Scientist: The target is a baseplate assembly protein from Campylobacterales. Its sequence is: MMKSIYLNSSSNTKFFSASEQESFNRILSTNLGSRVVRPYFGSELYTLIDGNMDDEWRLKFKKFTLEAFYDENHIPWDKRLNPSGVNITKLNATKNEVYTSIDFDKYSVETLMGGF

The binder is an antibody Fv, and it starts as: VH: QVQLQQSDAELVKPGASVKISCKASGYTFTSLQMHWAKQKPEQGLEWIGYIDPKNGDTKYNEKFKGKATLTADKSSSTAYMQLNSLTSEDSAVYFCKREGGGHWGQGTTLTVSS VL: DIQMTQSPASLSVSVGETVTITCRASENIGLRLAWYQQKQGKSPQLLVYAAQLLADGVPSRFSGSGSGTQYSLKINSLQSEDFGSYYCQHDDDDSITFGGGTRLEIK

The two are predicted to dock like this:
């Protein structure tokens, strides 16, 4: 059974076009290795499901979030989406949800990720 | 697996020209830029420029404009760098470096003897 | 034009020590920074990309950190195979800039 996370980034509409928002959502919500044609596309965030949200978990969360934006050649999948930082802004261990700020050159985008 | 195989070391006289090759394998040659760098003994790395093999577009570090000319041959998956009007300041090891992934050629030593 | 200032220029240390090498950018480059190791007579090998992500096969004793204009490469429990030169590199779609390098020598 494939475990998955969910993503809510509706607050991002003033910074992203519709196609940028779709790209952002697919990058973070697609499980790494789940695409036959592009096996390096997506994130390892699903491996954090059912983990304790301690300091090590939070470091992995930020690492896996950042990694998802780059292909196997370490080039951004979408050149419009080249992050300059990833920060956890709120962590709700009861609901297993994480609010994350992802910085780009001129703005920051907040997103809710859950299902952990 | 990605490999970048460069041509052999060159010993040339001042004023001559040389053409260094970089044969790529293990990926789609036209999908990524090929960069070139210079490293003199006791000095660091200097970026020379790149070529996009898909369309032939180039960009050069200003320091190397007129000195270096970058070309690519799609049919042989080979990038080339020609260095003109050689002087002793051009003696160095020259590397090709692919865009992304940390892939470098083995280097080509150029010696310009007076 | 972005300039990368790397320090120190050289270090003499013993196996087992912890080493930190720094790189400073002349303007905000975000996470667009890589670290390379170069052994004598060899081509550079990628250690870190996106300022903090380890390349495949790189031992966990290496770590990268920093953002904005200040970056560090840390080597914990230095091993004999870690001696050589280290370079930071900034790149964008148009160009590459290298730091001046750090020569790491055995004491």
């Amino acid at each position: 059974m494939m475990k998955s996370i969910y993503l809510n980034s509706s607050s991002n509409t003033k910074f992203f076009s519709a196609s940028e928002q779709e790209s952002f959502n697919r990058i973070l919500s697609t499980n790494l290795g789940s695409r036959v044609v592009r096996p390096y596309f997506g994130s390892e965030l699903y491996t954090l499901i059912d983990g304790n949200m301690d300091d090590e978990w939070r470091l992995k969360f930020k690492k896996f979030t950042l990694e998802a934006f780059y292909d196997e050649n370490h080039i951004p999948w979408d050149k419009r989406l080249n992050p300059s930082g990833v920060n956890i802004t709120k962590l709700n261990a009861t609901k297993n949800e994480v609010y994350t700020s992802i910085d780009f050159d001129k703005y920051s985008v907040e997103t809710l990720m859950g299902g952990f | 697996q990605v490999q970048l195989q460069q041509s052999d070391a060159e010993l040339v006289k001042p004023g001559a020209s040389v053409k260094i090759s970089c044969k790529a394998s293990g990926y789609t040659f036209t999908s990524l830029q090929m960069h070139w760098a210079k490293q003199k003994p006791e000095q660091g790395l200097e970026w020379i420029g790149y070529i996009d093999p898909k369309n032939g577009d180039t960009k050069y570090n200003e320091k190397f404009k007129g000195k270096a000319t970058l070309t690519a041959d799609k049919s042989s998956s080979t990038a080339y760098m020609q260095l003109n009007s050689l002087t002793s300041e051009d003696s160095a090891v020259y590397f090709c470096k692919r865009e992304g992934g940390g892939h470098w050629g083995q280097g080509t030593t150029l010696t310009v003897s007076s | 034009d972005i300039q990368m200032t790397q320090s120190p220029a050289s270090l003499s240390v013993s196996v087992g020590e912890t080493v930190t090498i720094t790189c400073r950018a002349s303007e905000n480059i975000g996470l667009r920074l890589a670290w390379y190791q170069q052994k004598q007579g060899k081509s550079p090998q990628l250690l870190v990309y996106a300022a903090q992500l380890l390349a495949d096969g790189v031992p966990s004793r290496f770590s990268g950190s920093g953002s904005g204009t200040q970056y560090s490469l840390k080597i914990n429990s230095l091993q004999s195979e870690d001696f050589g030169s280290y370079y930071c590199q900034h790149d964008d779609d148009d160009s590459i800039t290298f730091g001046g390098g750090t020569r790491l020598e055995i004491k």

Where does it sit on the target?

Colleague: VL covers the target's helical residues Lys63, Leu66 and Glu67, strand residues Ser84 and Gly85, and loop residues Tyr70, His74 and Asp105. VH meets the target's loop at Asn73 and Ile75. Numbering runs sequentially along each chain, without an antibody scheme. All the structures and binding effects we discuss are computed predictions, not measurements.

Scientist: Each variant builds on the best design so far, the parent. What does VH R98K with VL Y49L do?

Colleague: It is predicted to bind far worse. In the parent, VH Arg98 hydrogen-bonds to target Asn73, and VL Tyr49, a framework residue, rests against target Tyr70 and His74. The variant has no reliable placement. Lysine may miss the bond, or leucine may poorly replace the ring.

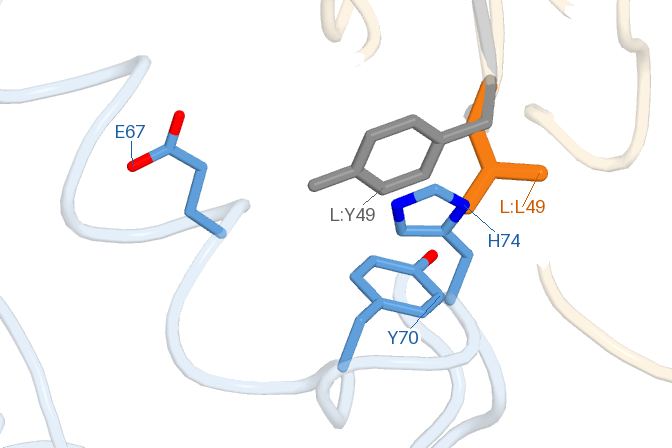
VL Y49L overlaid on the parent's pose near target Glu67, Tyr70 and His74, with the old side chain gray, the new one orange and target residues blue. Dashes in these pictures mark polar contacts in a single prediction; some don't hold up in repeat predictions, and the text doesn't count them.

Scientist: And VL L53M?

Colleague: That scores far below the parent. VL Leu53, in CDR-L2, lies against the target's helix at Lys63, Leu66 and Glu67, and with methionine the docking becomes uncertain. Both are hydrophobic, so leucine's branched shape probably matters.

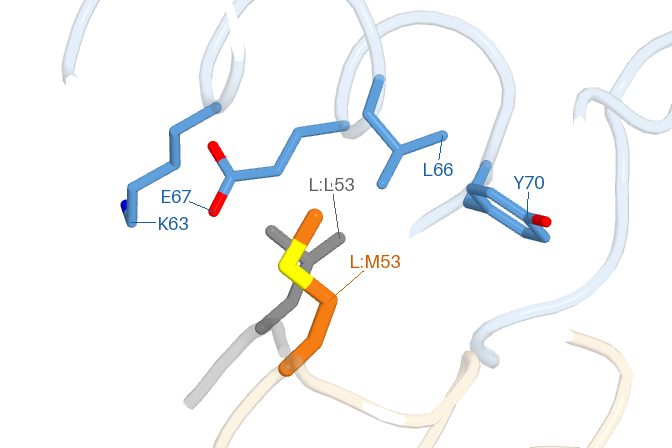
VL L53M beside target Lys63, Leu66, Glu67 and Tyr70.

Scientist: What about VH L32F?

Colleague: It is predicted to bind better and becomes the parent. Leucine at this CDR-H1 position only grazes target Asn73 and Ile75, whereas phenylalanine packs against both, probably filling spare room. Elsewhere, VL Arg32 gains a hydrogen bond to the backbone of target Asn82.

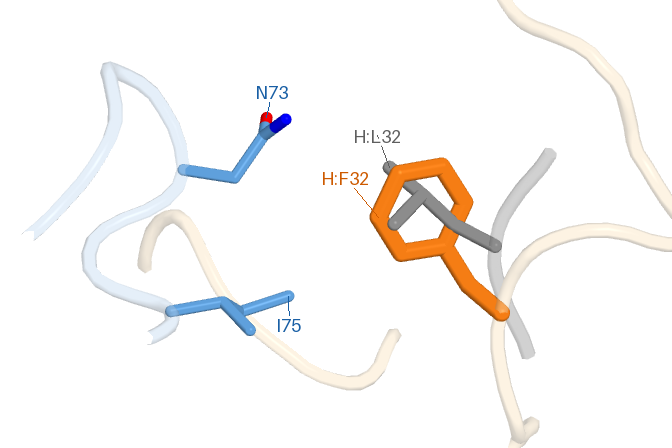
VH L32F beside target Asn73 and Ile75.

Scientist: How does VL G30R with VL L53N fare?

Colleague: It scores far below the parent. VL Gly30, in CDR-L1, skims target Pro83 and Ser84, while VL Leu53 covers the helix and now target Tyr70 too. No dependable complex emerges. Polar asparagine may suit that patch poorly, but the arginine could also contribute.

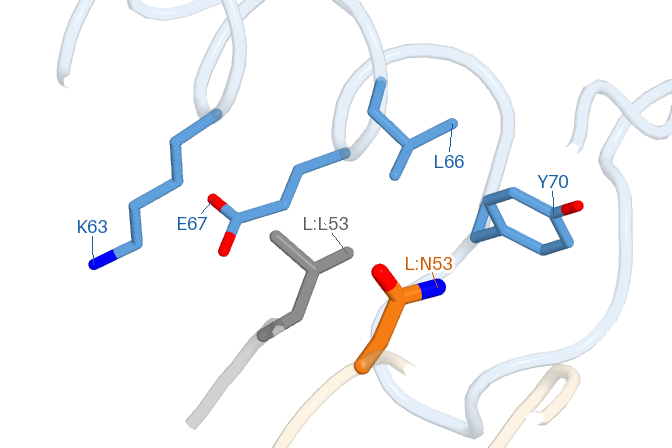
VL L53N beside target Lys63, Leu66, Glu67 and Tyr70.

Scientist: And VL Q52E with VL A55G?

Colleague: This variant scores above the parent, and both CDR-L2 edits carry forward. VL Glu52 leans on target Leu66 as glutamine did, and VL Gly55 brushes target His74 as alanine did. Glutamate might complement the positive charge of nearby target Lys63, but the unchanged contacts don't explain the gain, and neither edit can be credited alone.

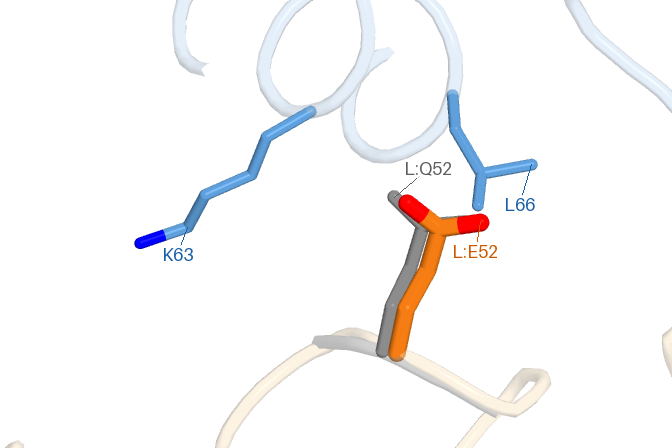
VL Q52E beside target Lys63 and Leu66.

Scientist: What happens with VL G30Y and VL L53Q?

Colleague: The pair is predicted to bind far worse. The parent's VL Gly30 lightly touches target Pro83 and Ser84, and its VL Leu53 sits against target Leu66, Glu67 and Tyr70. The new contacts are too uncertain to describe. Again, a polar replacement for leucine is a plausible cause, confounded by a bulky replacement for glycine.

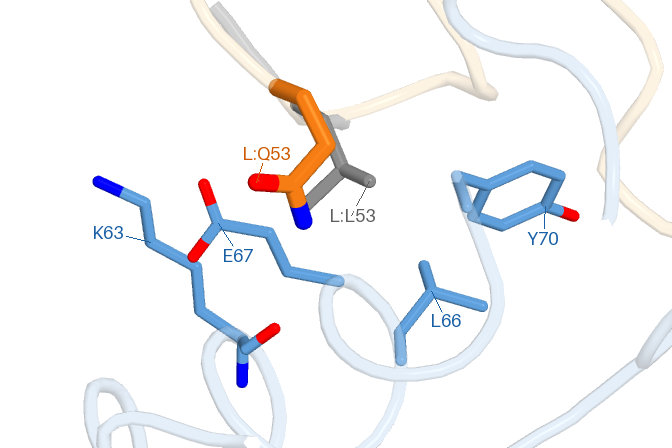
VL L53Q overlaid on the parent's pose near target Lys63, Leu66, Glu67 and Tyr70.

Scientist: What about VH G101E with VL Y49I?

Colleague: It scores far below the parent and cannot be placed reliably. VH Gly101, in CDR-H3, makes a backbone-to-backbone hydrogen bond with target Asn73, and a charged side chain may disturb that close approach. Isoleucine also removes the VL ring that meets target Tyr70 and His74. Either edit could be responsible.

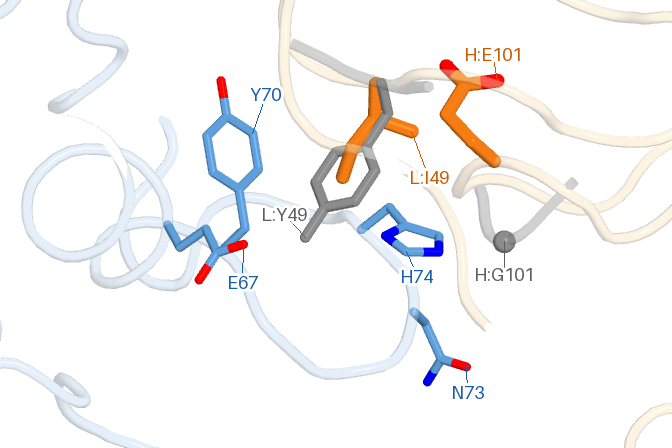
VL Y49I and VH G101E beside target Glu67, Tyr70, Asn73 and His74.

Scientist: And VH G100Y with VL R32S?

Colleague: That is predicted to bind far worse, with no trustworthy arrangement of the complex. VH Gly100 just reaches target Asn73 and Ile75, and tyrosine may not fit there. VL Arg32 packs against target Asn82, hydrogen-bonds to its backbone and forms a salt bridge with target Asp105. Serine has neither that reach nor that charge.

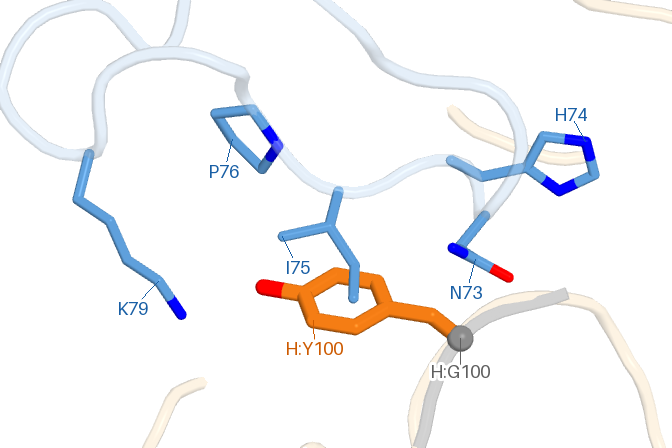
VH G100Y overlaid on the parent's pose near target Asn73, His74, Ile75, Pro76 and Lys79.

Scientist: How about VL G30L with VL D91M?

Colleague: The variant is predicted to bind better, so it becomes the parent. Where glycine offered little, VL Leu30 packs against target Ser84 and Asp105, although VL Arg32 loses its salt bridge to that aspartate. VL position 91, in CDR-L3, has no persistent target contact before or after. The added packing may outweigh the lost bridge, but methionine could also help indirectly.

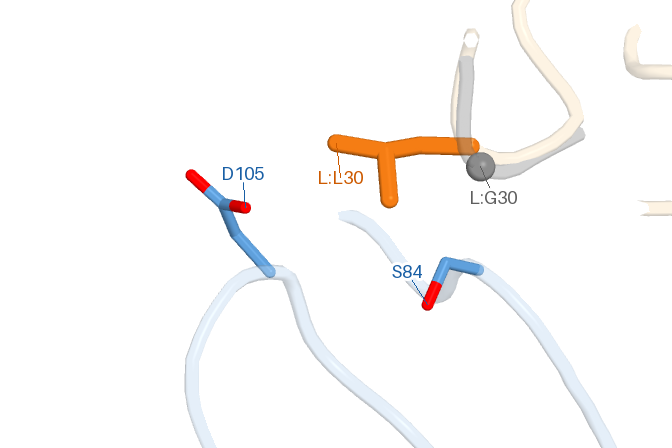
VL G30L beside target Ser84 and Asp105.

Scientist: What do VH F32S and VH G101T do?

Colleague: Together they score below the parent. Serine gives up the packing of VH Phe32 against target Asn73 and Ile75, while VH Thr101 keeps the backbone bond to Asn73. That target residue gains packing from VH Arg98 and a backbone hydrogen bond from VH Glu99, but VL Leu31 loses target Leu66. The gains apparently fail to make up for the losses.

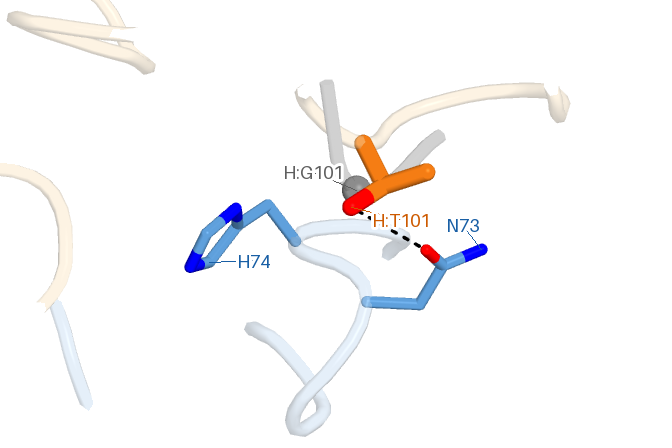
VH G101T beside target Asn73 and His74.

Scientist: And VH S31D with VH G101L?

Colleague: This one is predicted to bind far worse. VH position 31 makes no lasting target contact as serine or aspartate. VH Leu101 retains the backbone bond to target Asn73, and both it and VL Leu46 now pack against target His74. These contacts don't account for the drop.

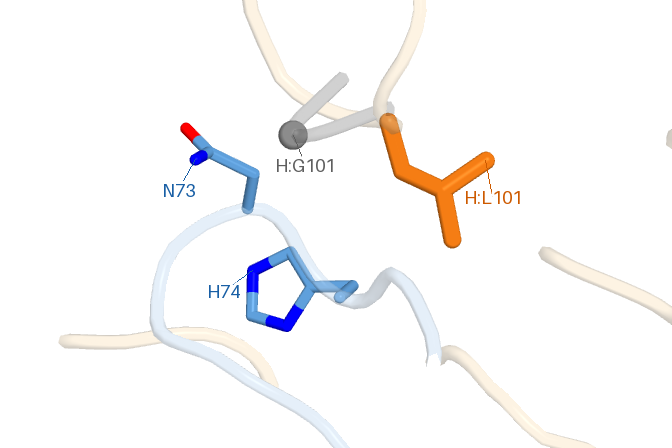
VH G101L beside target Asn73 and His74.

Scientist: What about VH R98N with VL L30K?

Colleague: It scores far below the parent, and its docking is unresolved. Asparagine may be too short to reproduce the bond from VH Arg98 to target Asn73. Lysine replaces the leucine lying against target Ser84 and Asp105, and any attraction to that aspartate is not enough to rescue the pair.

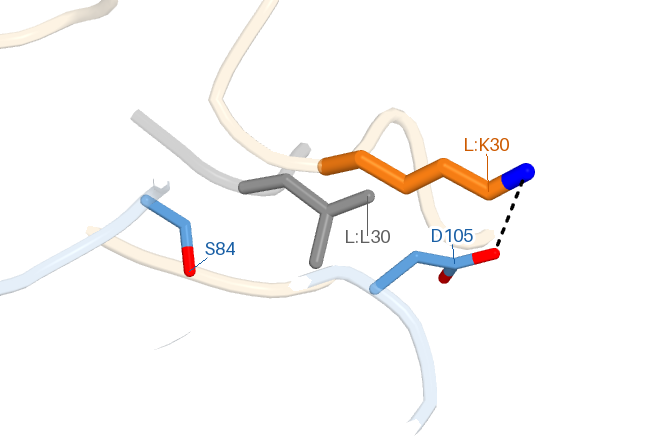
VL L30K beside target Ser84 and Asp105.

Scientist: What does VH G101L do alone?

Colleague: It is predicted to bind worse. The backbone bond to target Asn73 again survives, and VH Leu101 and VL Leu46 again gain packing against target His74. Glycine may allow a loop shape that a side chain strains, so more contact need not help. The drop is smaller than when VH S31D accompanies it, suggesting that the aspartate adds a cost.

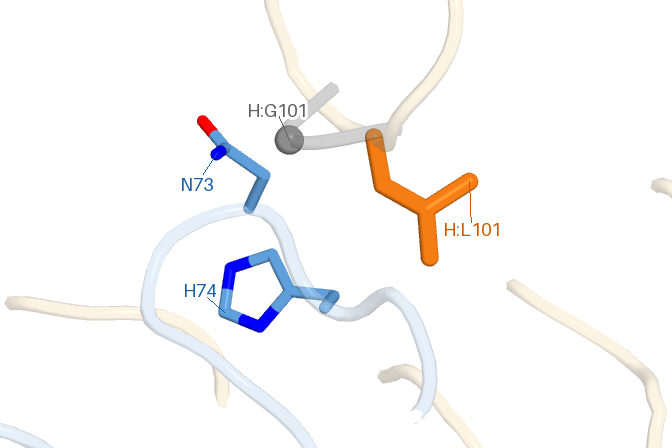
VH G101L beside target Asn73 and His74.

Scientist: And VH F32D with VL L30H?

Colleague: That variant scores far below the parent, without a credible placement. It replaces VH Phe32, against target Asn73 and Ile75, and VL Leu30, against target Ser84 and Asp105. More polar side chains probably serve these packing roles poorly, though their effects can't be separated.

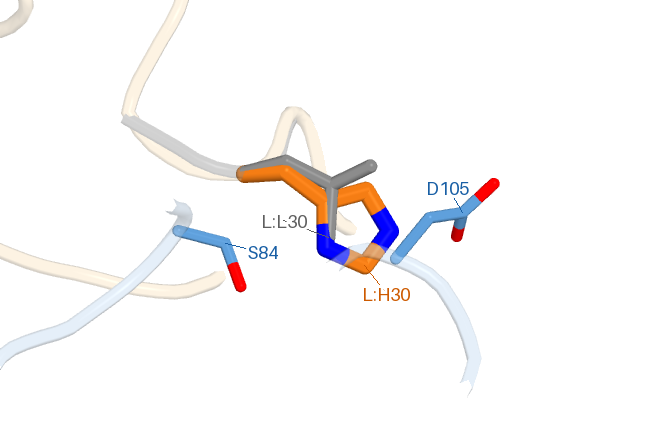
VL L30H overlaid on the parent's pose near target Ser84 and Asp105.

Scientist: How does VH R98L with VL A50K fare?

Colleague: It is predicted to bind far worse, and its contacts are uncertain. Leucine's side chain cannot make the hydrogen bond that VH Arg98 gives target Asn73. VL Ala50 sits against target Tyr70, where a long, charged lysine may be crowded.

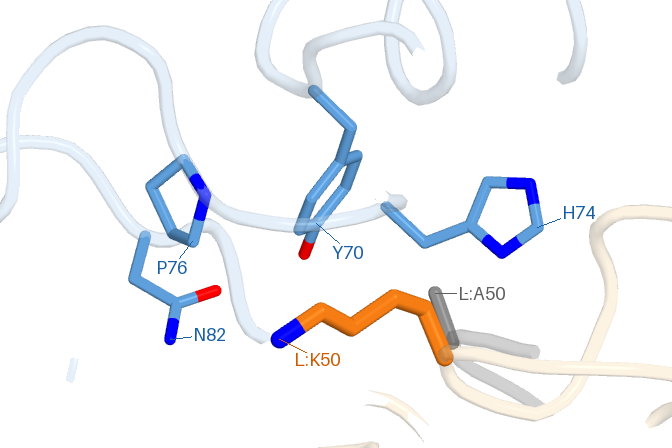
VL A50K overlaid on the parent's pose near target Tyr70, His74, Pro76 and Asn82.

Scientist: What about VL L53A?

Colleague: It scores far below the parent, with no well-defined complex. VL Leu53 spans target Lys63, Leu66, Glu67 and Tyr70, and alanine is probably too small to cover them. Given the methionine result, the patch seems to need both leucine's size and its shape.

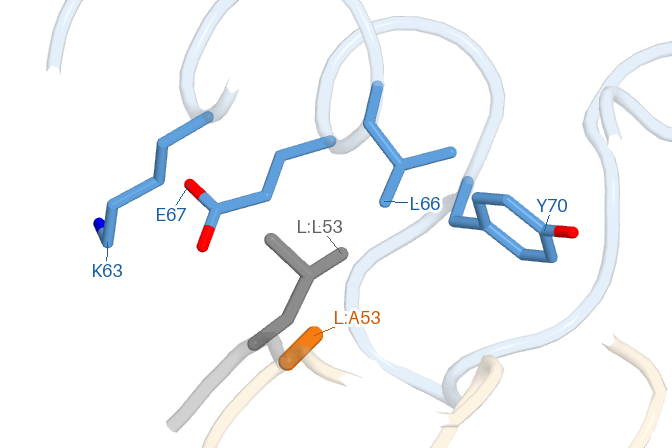
VL L53A beside target Lys63, Leu66, Glu67 and Tyr70.

Scientist: And VH F32W with VL Y49D?

Colleague: The pair is predicted to bind far worse and cannot be positioned with confidence. Tryptophan may overfill the space VH Phe32 occupies by target Asn73 and Ile75. Equally, aspartate puts a charge where the ring of VL Tyr49 meets target Tyr70 and His74, so tryptophan itself remains an open question.

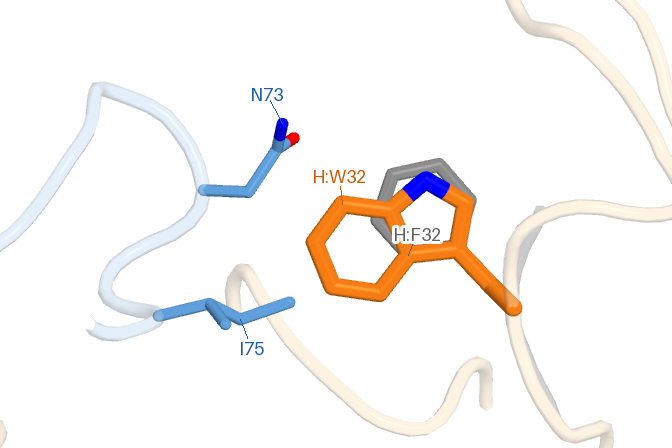
VH F32W overlaid on the parent's pose near target Asn73 and Ile75.

Scientist: Which design comes out best overall?

Colleague: The one carrying VH L32F and VL G30L, Q52E, A55G and D91M. It is predicted to bind far better than the start, with a confidently modelled interface. Its sequence is: VH: QVQLQQSDAELVKPGASVKISCKASGYTFTSFQMHWAKQKPEQGLEWIGYIDPKNGDTKYNEKFKGKATLTADKSSSTAYMQLNSLTSEDSAVYFCKREGGGHWGQGTTLTVSS VL: DIQMTQSPASLSVSVGETVTITCRASENILLRLAWYQQKQGKSPQLLVYAAELLGDGVPSRFSGSGSGTQYSLKINSLQSEDFGSYYCQHMDDDSITFGGGTRLEIK

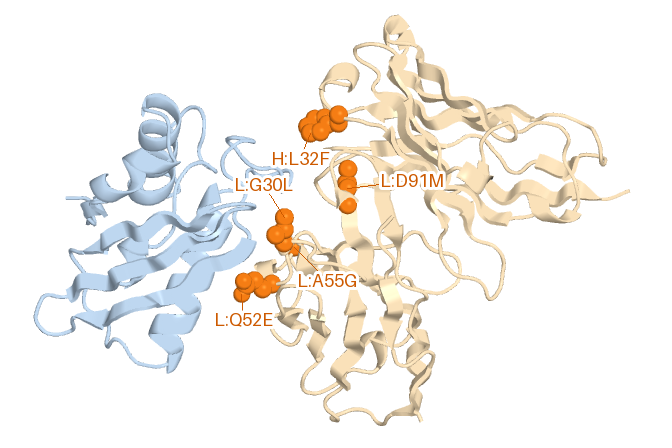
The whole final complex, with the target pale blue, the binder pale orange and side chains that differ from the start as orange spheres.

Scientist: So what does this target want from a binder?

Colleague: The predictions favor well-fitted hydrophobic packing. Single edits give the clearest evidence: leucine at VL 53 against the target's helix and Tyr70, and phenylalanine at VH 32 against target Asn73 and Ile75. They also favor glycine at VH 101, whose backbone bonds to target Asn73.

Paired edits give weaker support for keeping VH Arg98 as a long hydrogen-bond donor to target Asn73, aromatic VL Tyr49 and small VL Ala50 by target Tyr70, and VL Leu30 by target Ser84 and Asp105. VH Glu99 on target Ile75, and VL Leu31 and Glu52 on target Leu66, complete the modelled interface. The starting salt bridge to target Asp105 appears dispensable.

The predictions argue against shrinking or reshaping VL Leu53 and against adding a side chain at VH 101, even one that gains contacts. Less certainly, they discourage replacing VH Arg98 or VL Tyr49, or putting polar residues where VH Phe32 and VL Leu30 pack.